# Fitting a helical minibinder to an aspartate racemase

The target was an aspartate racemase from Sporomusaceae, possibly a single domain of it: MITIGILGGMGPMATADLFEKIIKNTPASTDQEHLKVIVYNNPQIPSRINAIINGTESPLKELISSAKLLEKAGAEVLVMPCNTAHFWYQDIQKAVNVKLINMIENTADYVKVQKLDSTEKFMLFASVATVKTEMYQKAFLAKGLVVLTPNIEEQKIVSLAIQEAKAGRIEDNSNNKLLSEIIFKYQQMGVSAFIAGCTEIPLLFPCISGNYQLIDPTKILAQTVVNQAMKINLKSSPTDLYCNL

The starting design was a 92-residue minibinder: SEGLSPEERREEFRKLIALANDVYDNVMWFVAQNGLGEKDLPRILLFFRRLAARRLRQAFPDYSDEELRRLFRALARLVGRVYVERERRRRR

Modelled complex:
């Protein structure tokens, strides 16, 4: 079994969400069939958005320190539930021998596998830093996938919704109605799905009215680590509902 | 179908369609992630069975094992239809 290291704290709710999604996506019949997971919830990592946008203290030293702590603790693969932190992906990966899964590239690969035709377009909801650094745009373009980003006014709404969600305001997020209106607008323009390019956005979407498709990079990341573990240790259990087909 | 109203059966069916798409997507991702092909069909089917069983128990926690077996057979048929429909769209 592969030991998973979660380089977390960006934010703590997103870290808990990834851990829960790993558990929920593990086809385990007993506790012992679940994966070993080491979670380092380090909310002291300096702001990723401020470092990119305003040139404040870089989070890189704390990101590397956290990755090394997880590696030393026995993590065999690292996952980082924060899109903006992937701006430093190469620097973190160079600092450790353990593979860090790039959540953004992983999402692009997943969407490529699911792609139906060339008319599909995707809208990115993310921090301003993630949009400006073009991490999703470049990863998707390399796979032949079309990504749109919100206009300036719409990006302000997305950014405020993310900020409130990081502060713990989910159901009472003051921007939920405005997000629903943005979603409806882009659906009418032919957008196939919306990318939750900030790890707090999937927490909001159950509270946002409308009929839309969400691409959740956190859920996809959870499925990826479970699928890799299942490659090595897949077996039939007597307690499986359908073991006697 | 133990005394389900028409509304309850429609809701059950809506859940099964959503599950079929979710299960299909996850199986395709499992196949892609591991570079699997026709020679790996037993592993793919085992992954499908375990995933489907877990999703059904999560979505229908109050159903009996017999009811879940009925739903599994329905889900398997729906996943097959999703596969065929997705392949047709890809070829357009």
């Amino acid at each position: 079994m592969i030991t998973i290291g979660i380089l977390g704290g960006m934010g703590p709710m997103a870290t808990a969400d990834l851990f829960e999604k790993i558990i929920k996506n593990t086809p385990a019949s007993t506790d012992q069939e679940h994966l070993k997971v080491i979670v380092y919830n380090n909310p002291q990592i300096p702001s990723r958005i401020n470092a990119i946008i305003n040139g404040t203290e870089s989070p890189l030293k704390e990101l590397i320190s956290s990755a090394k702590l997880l590696e030393k603790a026995g993590a065999e693969v690292l996952v980082m539930p924060c899109n903006t932190a992937h701006f430093w992906y190469q620097d973190i990966q160079k600092a450790v021998n353990v593979k860090l899964i790039n959540m953004i590239e992983n999402t692009a690969d997943y969407v490529k596998v699911q792609k139906l035709d060339s008319t599909e377009k995707f809208m990115l909801f993310a921090s301003v830093a993630t949009v400006k650094t073009e991490m999703y745009q470049k990863a998707f373009l390399a796979k032949g996938l079309v990504v749109l980003t919100p206009n300036i006014e719409e990006q302000k709404i997305v950014s405020l919704a993310i900020q409130e969600a990081k502060a713990g305001r989910i159901e009472d997020n003051s921007n939920n109605k405005l997000l629903s209106e943005i979603i409806f607008k882009y659906q009418q323009m032919g957008v196939s799905a919306f990318i939750a390019g900030c790890t707090e956005i999937p927490l909001l979407f159950p509270c946002i009215s409308g009929n839309y498709q969400l691409i959740d990079p956190t859920k996809i990341l959870a499925q990826t680590v479970v699928n890799q573990a299942m490659k090595i240790n897949l077996k039939s259990s007597p307690t499986d509902l359908y073991c006697n087909l | 179908s133990e005394g389900l109203s028409p509304e309850e059966r429609r809701e059950e069916f809506r859940k099964l369609i959503a599950l079929a798409n979710d299960v299909y997507d996850n199986v395709m991702w499992f196949v892609a992630q591991n570079g699997l092909g026709e020679k790996d069909l037993p592993r793919i089917l085992l992954f499908f069975r375990r995933l489907a069983a877990r999703r059904l128990r999560q979505a229908f926690p109050d159903y009996s094992d017999e009811e879940l077996r009925r739903l599994f057979r329905a889900l398997a048929r729906l996943v097959g239809r999703v596969y065929v429909e997705r392949e047709r769209r890809r070829r357009r």

The binder began with three helices against the target. Helix 1 lay across target residues D109 to Q114 and the helix running from K219 to K231. Helix 2 reached the stretch from I23 to A28 and the region around L234, while helix 3 touched L116, D117 and the target's C-terminal tail.

Every structure and binding outcome here was computed, and none was measured. Each candidate was made from the parent, meaning the best design so far, and compared with it.

## The target's tail and K219

With D65M, in helix 3, predicted binding held steady. The aspartate had rested against target L241, and the methionine leaned on L245 instead. A nonpolar side chain is a natural partner for leucine, but trading one tail contact for another brought no clear benefit, and the parent stayed.

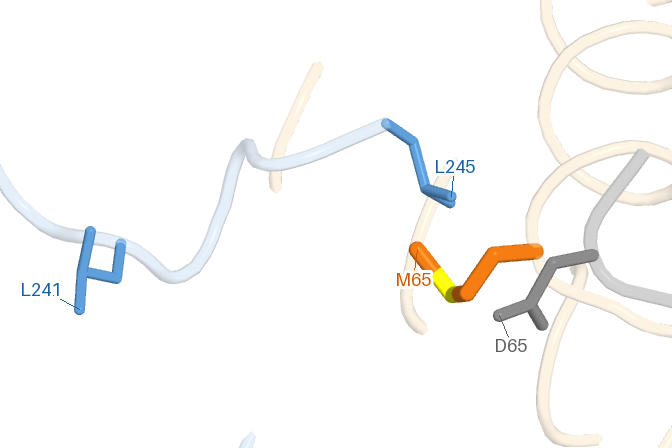
D65M beside target L241 and L245, with the old side chain in gray, the new one in orange and target residues in blue. Throughout, dashed lines are the polar contacts of just the one model drawn; only those that persist from model to model count as bonds in the text.

The effect of D22N + R49G + R73K was to reduce predicted engagement. In helix 1, D22 had formed a salt bridge with target K219, whereas the neutral asparagine only grazed K219 and Q223. Position 49 in helix 2 lost its faint touch on target Y242, and position 73 in helix 3 made no lasting contact either way. The missing charge pair or a helix loosened by glycine could be responsible, but the edits were not separated. None was kept.

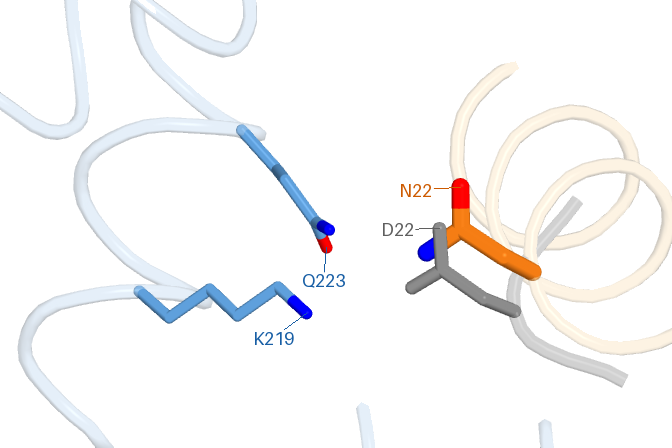
D22N with target K219 and Q223.

Predicted binding with R49Y was about the same as the parent's. The tyrosine settled against target L241 and L245, offering more nonpolar contact than the arginine had. Elsewhere, however, binder R89 let go of target L116 and D117. The gains and losses may have cancelled, and the edit was left behind.

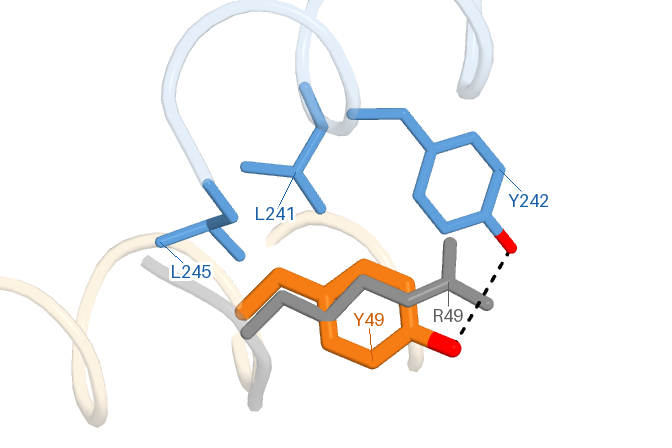
R49Y with target L241, Y242 and L245.

## The patch around target L234

With R43I, predicted binding improved. This helix 2 arginine had donated a hydrogen bond to the backbone of target K231. Isoleucine gave that up and nestled against L234 and K235, while binder F30 gained contact with target K231 and binder F47 with target M230.

Lysine has a long hydrocarbon stem, so this patch is greasier than its sequence suggests. A compact hydrophobic residue probably suited it better than a flexible, charged one, even though binder R54 lost some contacts farther along. The R43I design became the parent.

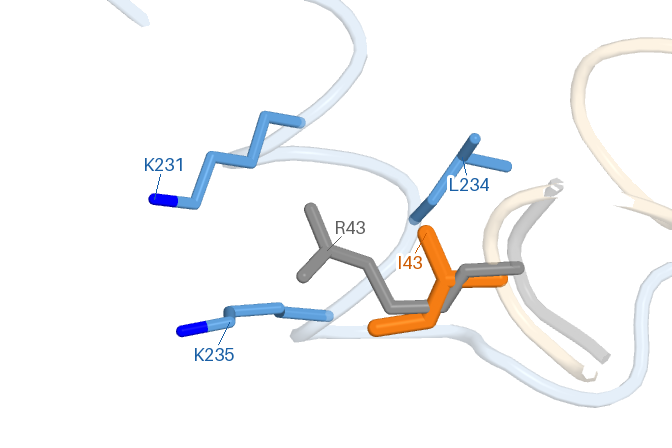
R43I with target K231, L234 and K235.

## Helix 1 and the middle of helix 2

Predicted engagement fell sharply with W29I + R49I + R50N. In the parent, W29 of helix 1 lay against target D109, Y110 and V113 and hydrogen-bonded to T224. Binder R49 bonded to the backbone of target L245, and R50 touched target P27 and M230 while pairing with D240. The candidate could not be placed reliably on the target, so its contacts are unknown and no single edit can be blamed. It was dropped.

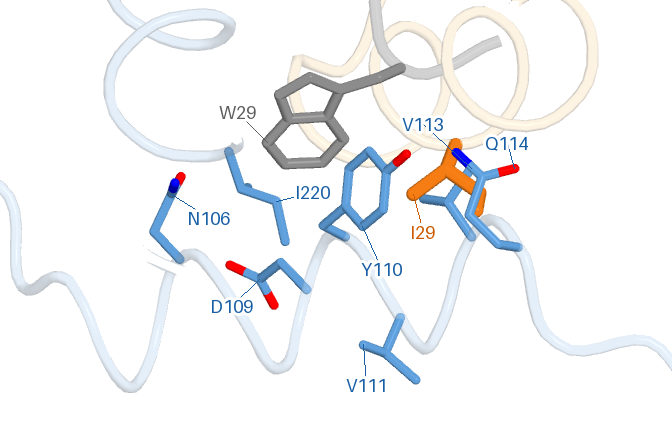
W29I, with the variant laid onto the parent's pose, near target D109, Y110, V113 and I220.

Modelled binding with Y24R + F30G + R49H was also much worse. Binder Y24 had only brushed target Q114, and arginine there found no stable partner. H49 replaced the bond to target L245 with one to the L241 backbone and touched Y242. The biggest local change was in helix 1, where F30 had covered target N227, M230 and K231 and glycine hardly reached N227. Removing that ring is a plausible cause, though it was never tested alone. The parent was retained.

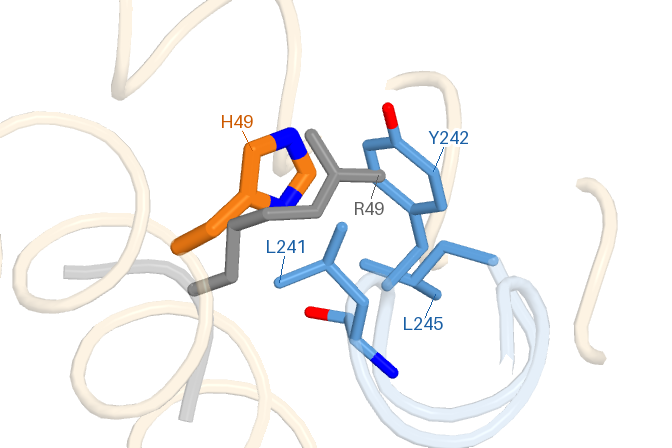
R49H with target L241, Y242 and L245.

With D25W, predicted binding weakened greatly. Binder D25, in helix 1, had sat against target Q114 and formed a hydrogen bond involving the backbone. Tryptophan touched both V113 and Q114 but lost that bond, and binder R90 lost its bond to the target K115 backbone. The bulky ring may have disturbed a close polar fit, and the edit was discarded.

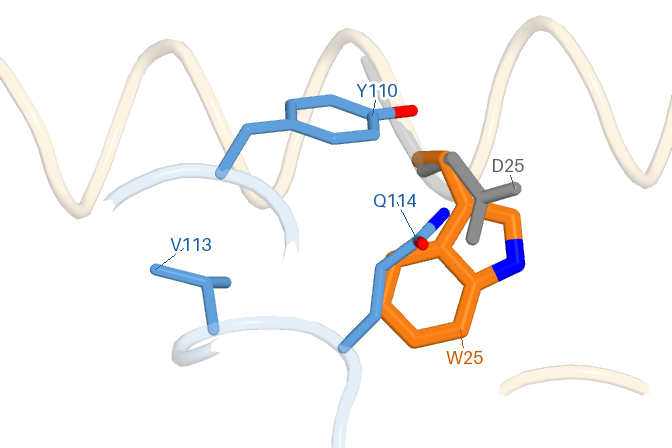
D25W with target Y110, V113 and Q114.

## Around target N25, P27 and Q114

R55E left predicted engagement comparable to the parent's. The helix 2 arginine had hydrogen-bonded to target N25, while glutamate made no persistent contact. Neighbouring binder R54 gained contacts with target K24 and T26 and lost one with A28. Tolerance of a full charge reversal suggests that R55 contributed little, and the parent was unchanged.

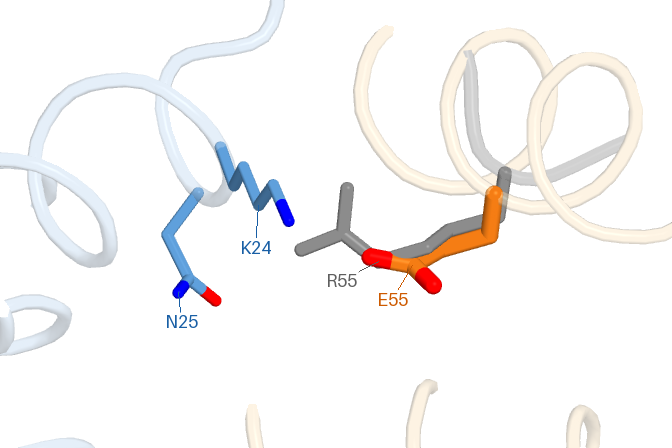
R55E with target K24 and N25.

Predicted binding with D25H held. Histidine preserved the backbone hydrogen bond with target Q114 and added a side-chain bond to the same residue. Binder R90 again lost its bond to target K115, so that loss alone is unlikely to explain the tryptophan result. Position 25 seemed to accept a modest polar ring that maintained the fit with Q114. With no clear gain, D25 stayed.

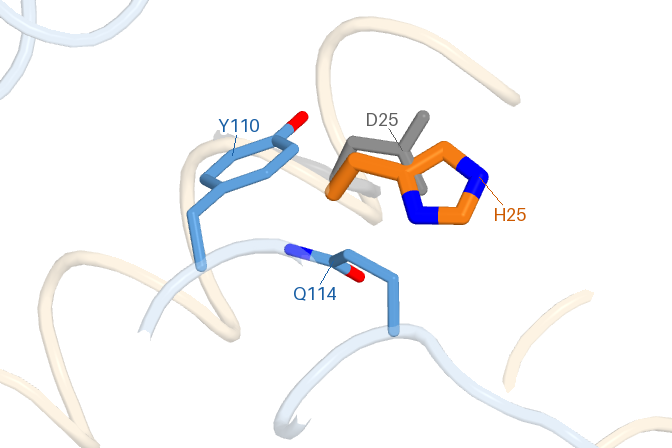
D25H with target Y110 and Q114.

With R50P, modelled binding weakened. Proline stayed near target P27 and touched A28, but the arginine's salt bridge to D240 and contact with M230 were gone. Helix 1 also lost contacts with target N227 and K231. Proline lacks the backbone NH that a helix needs, so distortion of helix 2 may have mattered as much as the missing charge. The edit was not kept.

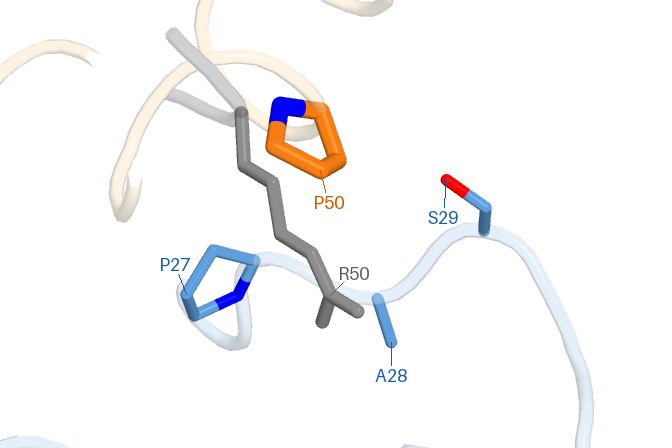
R50P, with the old binder laid onto the new pose, near target P27, A28 and S29.

The effect of W29V on predicted engagement was a large reduction. As with the candidate carrying isoleucine here, no dependable bound arrangement emerged, but this time the tryptophan was the only residue changed. Its broad ring had spanned target D109, Y110 and V113, with a hydrogen bond to T224 on another helix. Valine has neither that reach nor a side-chain donor, and it favors helices less. W29 appeared to be an anchor, and it remained.

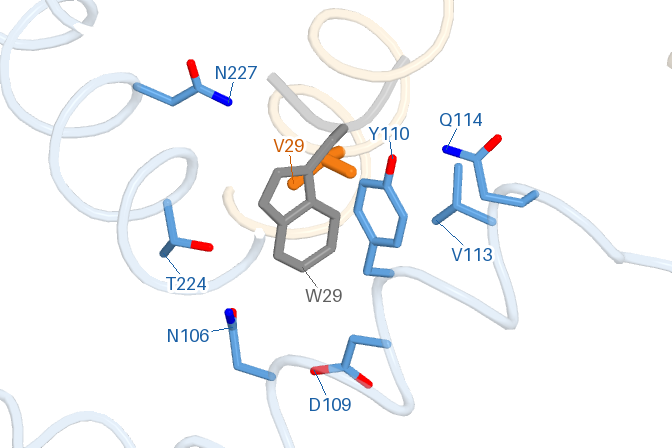
W29V among target D109, Y110, V113 and T224.

Predicted binding with L51Y improved. The helix 2 leucine had only skimmed target P27, whereas tyrosine lay against target N25 and hydrogen-bonded to it. Binder R54 also regained its bond to the target I23 backbone. A longer side chain with a polar tip probably suited this asparagine better than a purely hydrophobic one. Although binder R55 now sat near the like-charged target K219, this candidate became the parent, carrying R43I + L51Y.

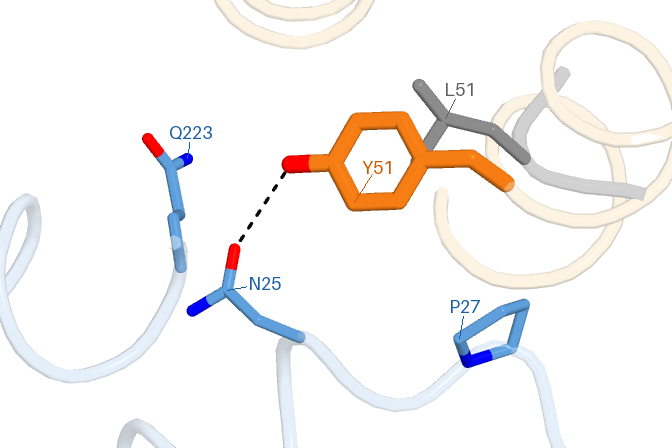
L51Y with target N25, P27 and Q223.

## The rim and the target's loops

With L41E, predicted binding held steady. Neither side chain at this helix 2 position kept in touch with the target, which probably explains why such a different chemistry was tolerated. The edit was not carried forward.

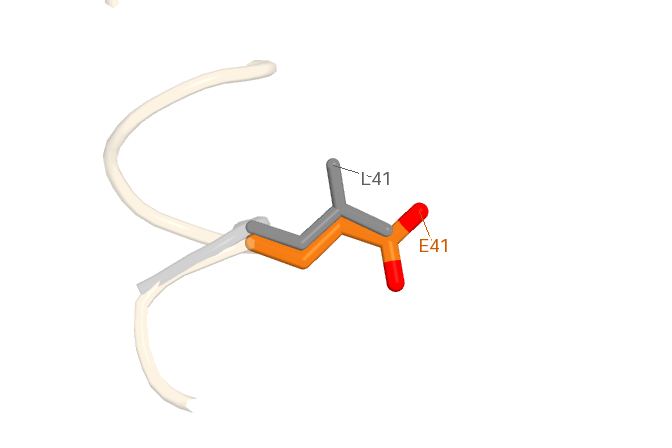
L41E, with no target residue close enough to be drawn.

R54P + R86E + R89Q reduced predicted engagement severely. In helix 2, R54 had hydrogen-bonded to the backbones of target I23, T26 and A28, and proline kept only a contact with P27. In helix 3, R86 and R89 had rested against target L116, and both replacements lost it.

Arginine can supply hydrogen bonds to backbone carbonyls and lay its stem along a leucine. This candidate gave up both kinds of contact and put a proline in a helix, so the share of each edit is unknown. It was set aside.

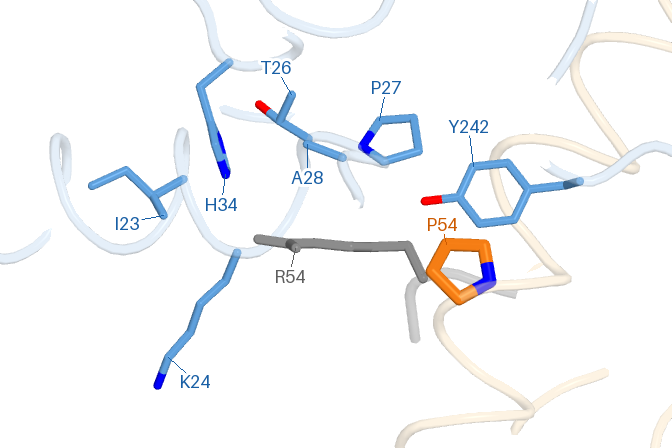
R54P with target I23, T26, P27 and A28.

Modelled binding with G35E was essentially unchanged. This position, in the loop after helix 1, had no regular target contact before or after. The added charge apparently found nothing to attract or repel, and the parent stayed.

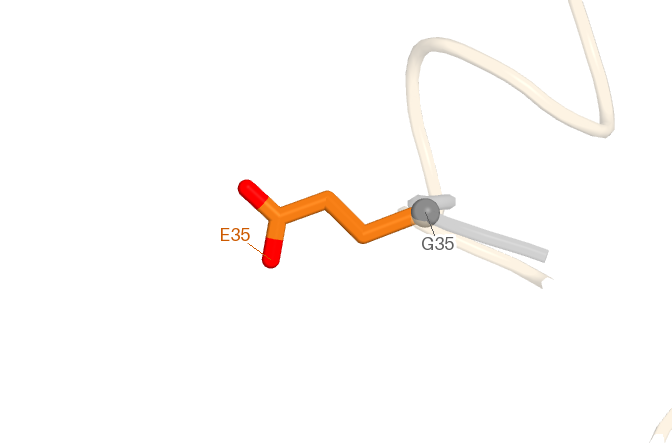
G35E, with no target residue near enough to be shown.

## Helix 1 along target T224 to K231

With N34K, predicted binding stayed level. Binder N34 had leaned on target K231, while the lysine bonded to the N227 backbone instead. That new bond may have been offset by binder F30 losing target M230 and K231. The edit was not adopted.

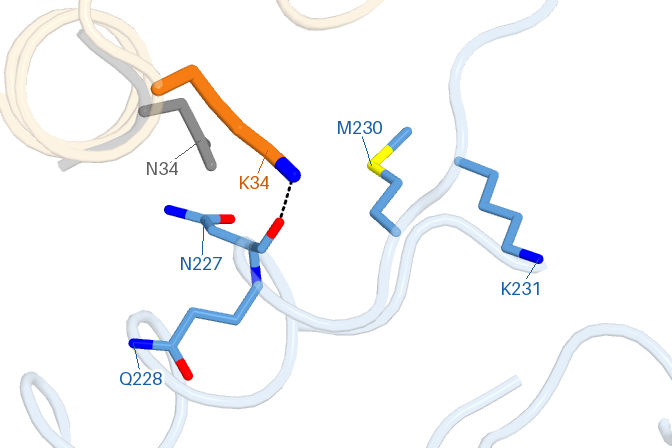
N34K with target N227, Q228, M230 and K231.

The effect of M28L + Q33Y + R55Q was to improve predicted engagement. In helix 1, M28 had been only loosely near target V113 and Q114, and leucine made a firmer hydrophobic contact with V113. Binder Q33 had hydrogen-bonded to target T224 and N227, and tyrosine exchanged those bonds for contact with T224 and Q228. In helix 2, Q55 just brushed target K24 and N25, but it removed the positive charge near K219. Closer packing and less repulsion could both have helped, though no edit was isolated. All three were kept.

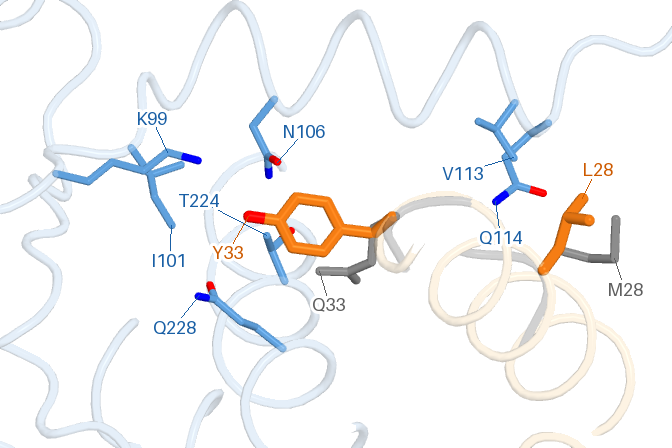
Q33Y and M28L with target V113, Q114, T224 and Q228.

## What this target wants

The best design carried M28L + Q33Y + R43I + L51Y + R55Q. It had a confidently modelled interface and was predicted to bind far better than the start.

Its sequence was: SEGLSPEERREEFRKLIALANDVYDNVLWFVAYNGLGEKDLPIILLFFRRYAARQLRQAFPDYSDEELRRLFRALARLVGRVYVERERRRRR

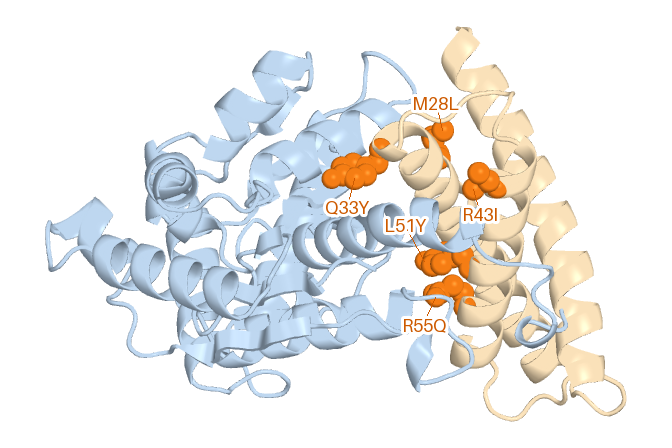
The final complex, with the target in pale blue, the binder in pale orange and the side chains that differ from the start as orange spheres.

On helix 1, the predictions favor tryptophan at binder position 29, bridging target Y110, V113 and T224, and a polar residue such as aspartate or histidine at 25, beside target Q114. Binder F30 against target M230 and K231, and D22 paired with target K219, look worth keeping, although both were changed only in combinations. L28 and Y33 are likewise supported only together with Q55.

On helix 2, they favor a hydrophobic residue at 43 for target L234 and K235, and tyrosine at 51, which in the final model bonded to target N25 and Q223. Arginine suits position 50, beside target P27. On less direct evidence, it also suits 54, facing the target's backbone, and helix 3 positions 86 and 89, around target L116.

The predictions argue against small branched residues at binder position 29, tryptophan at 25, and proline or glycine within the contacting helices. Glutamate was tolerated at 35, 41 and 55, and new contacts from 49 or 65 to the target's tail brought no clear predicted gain.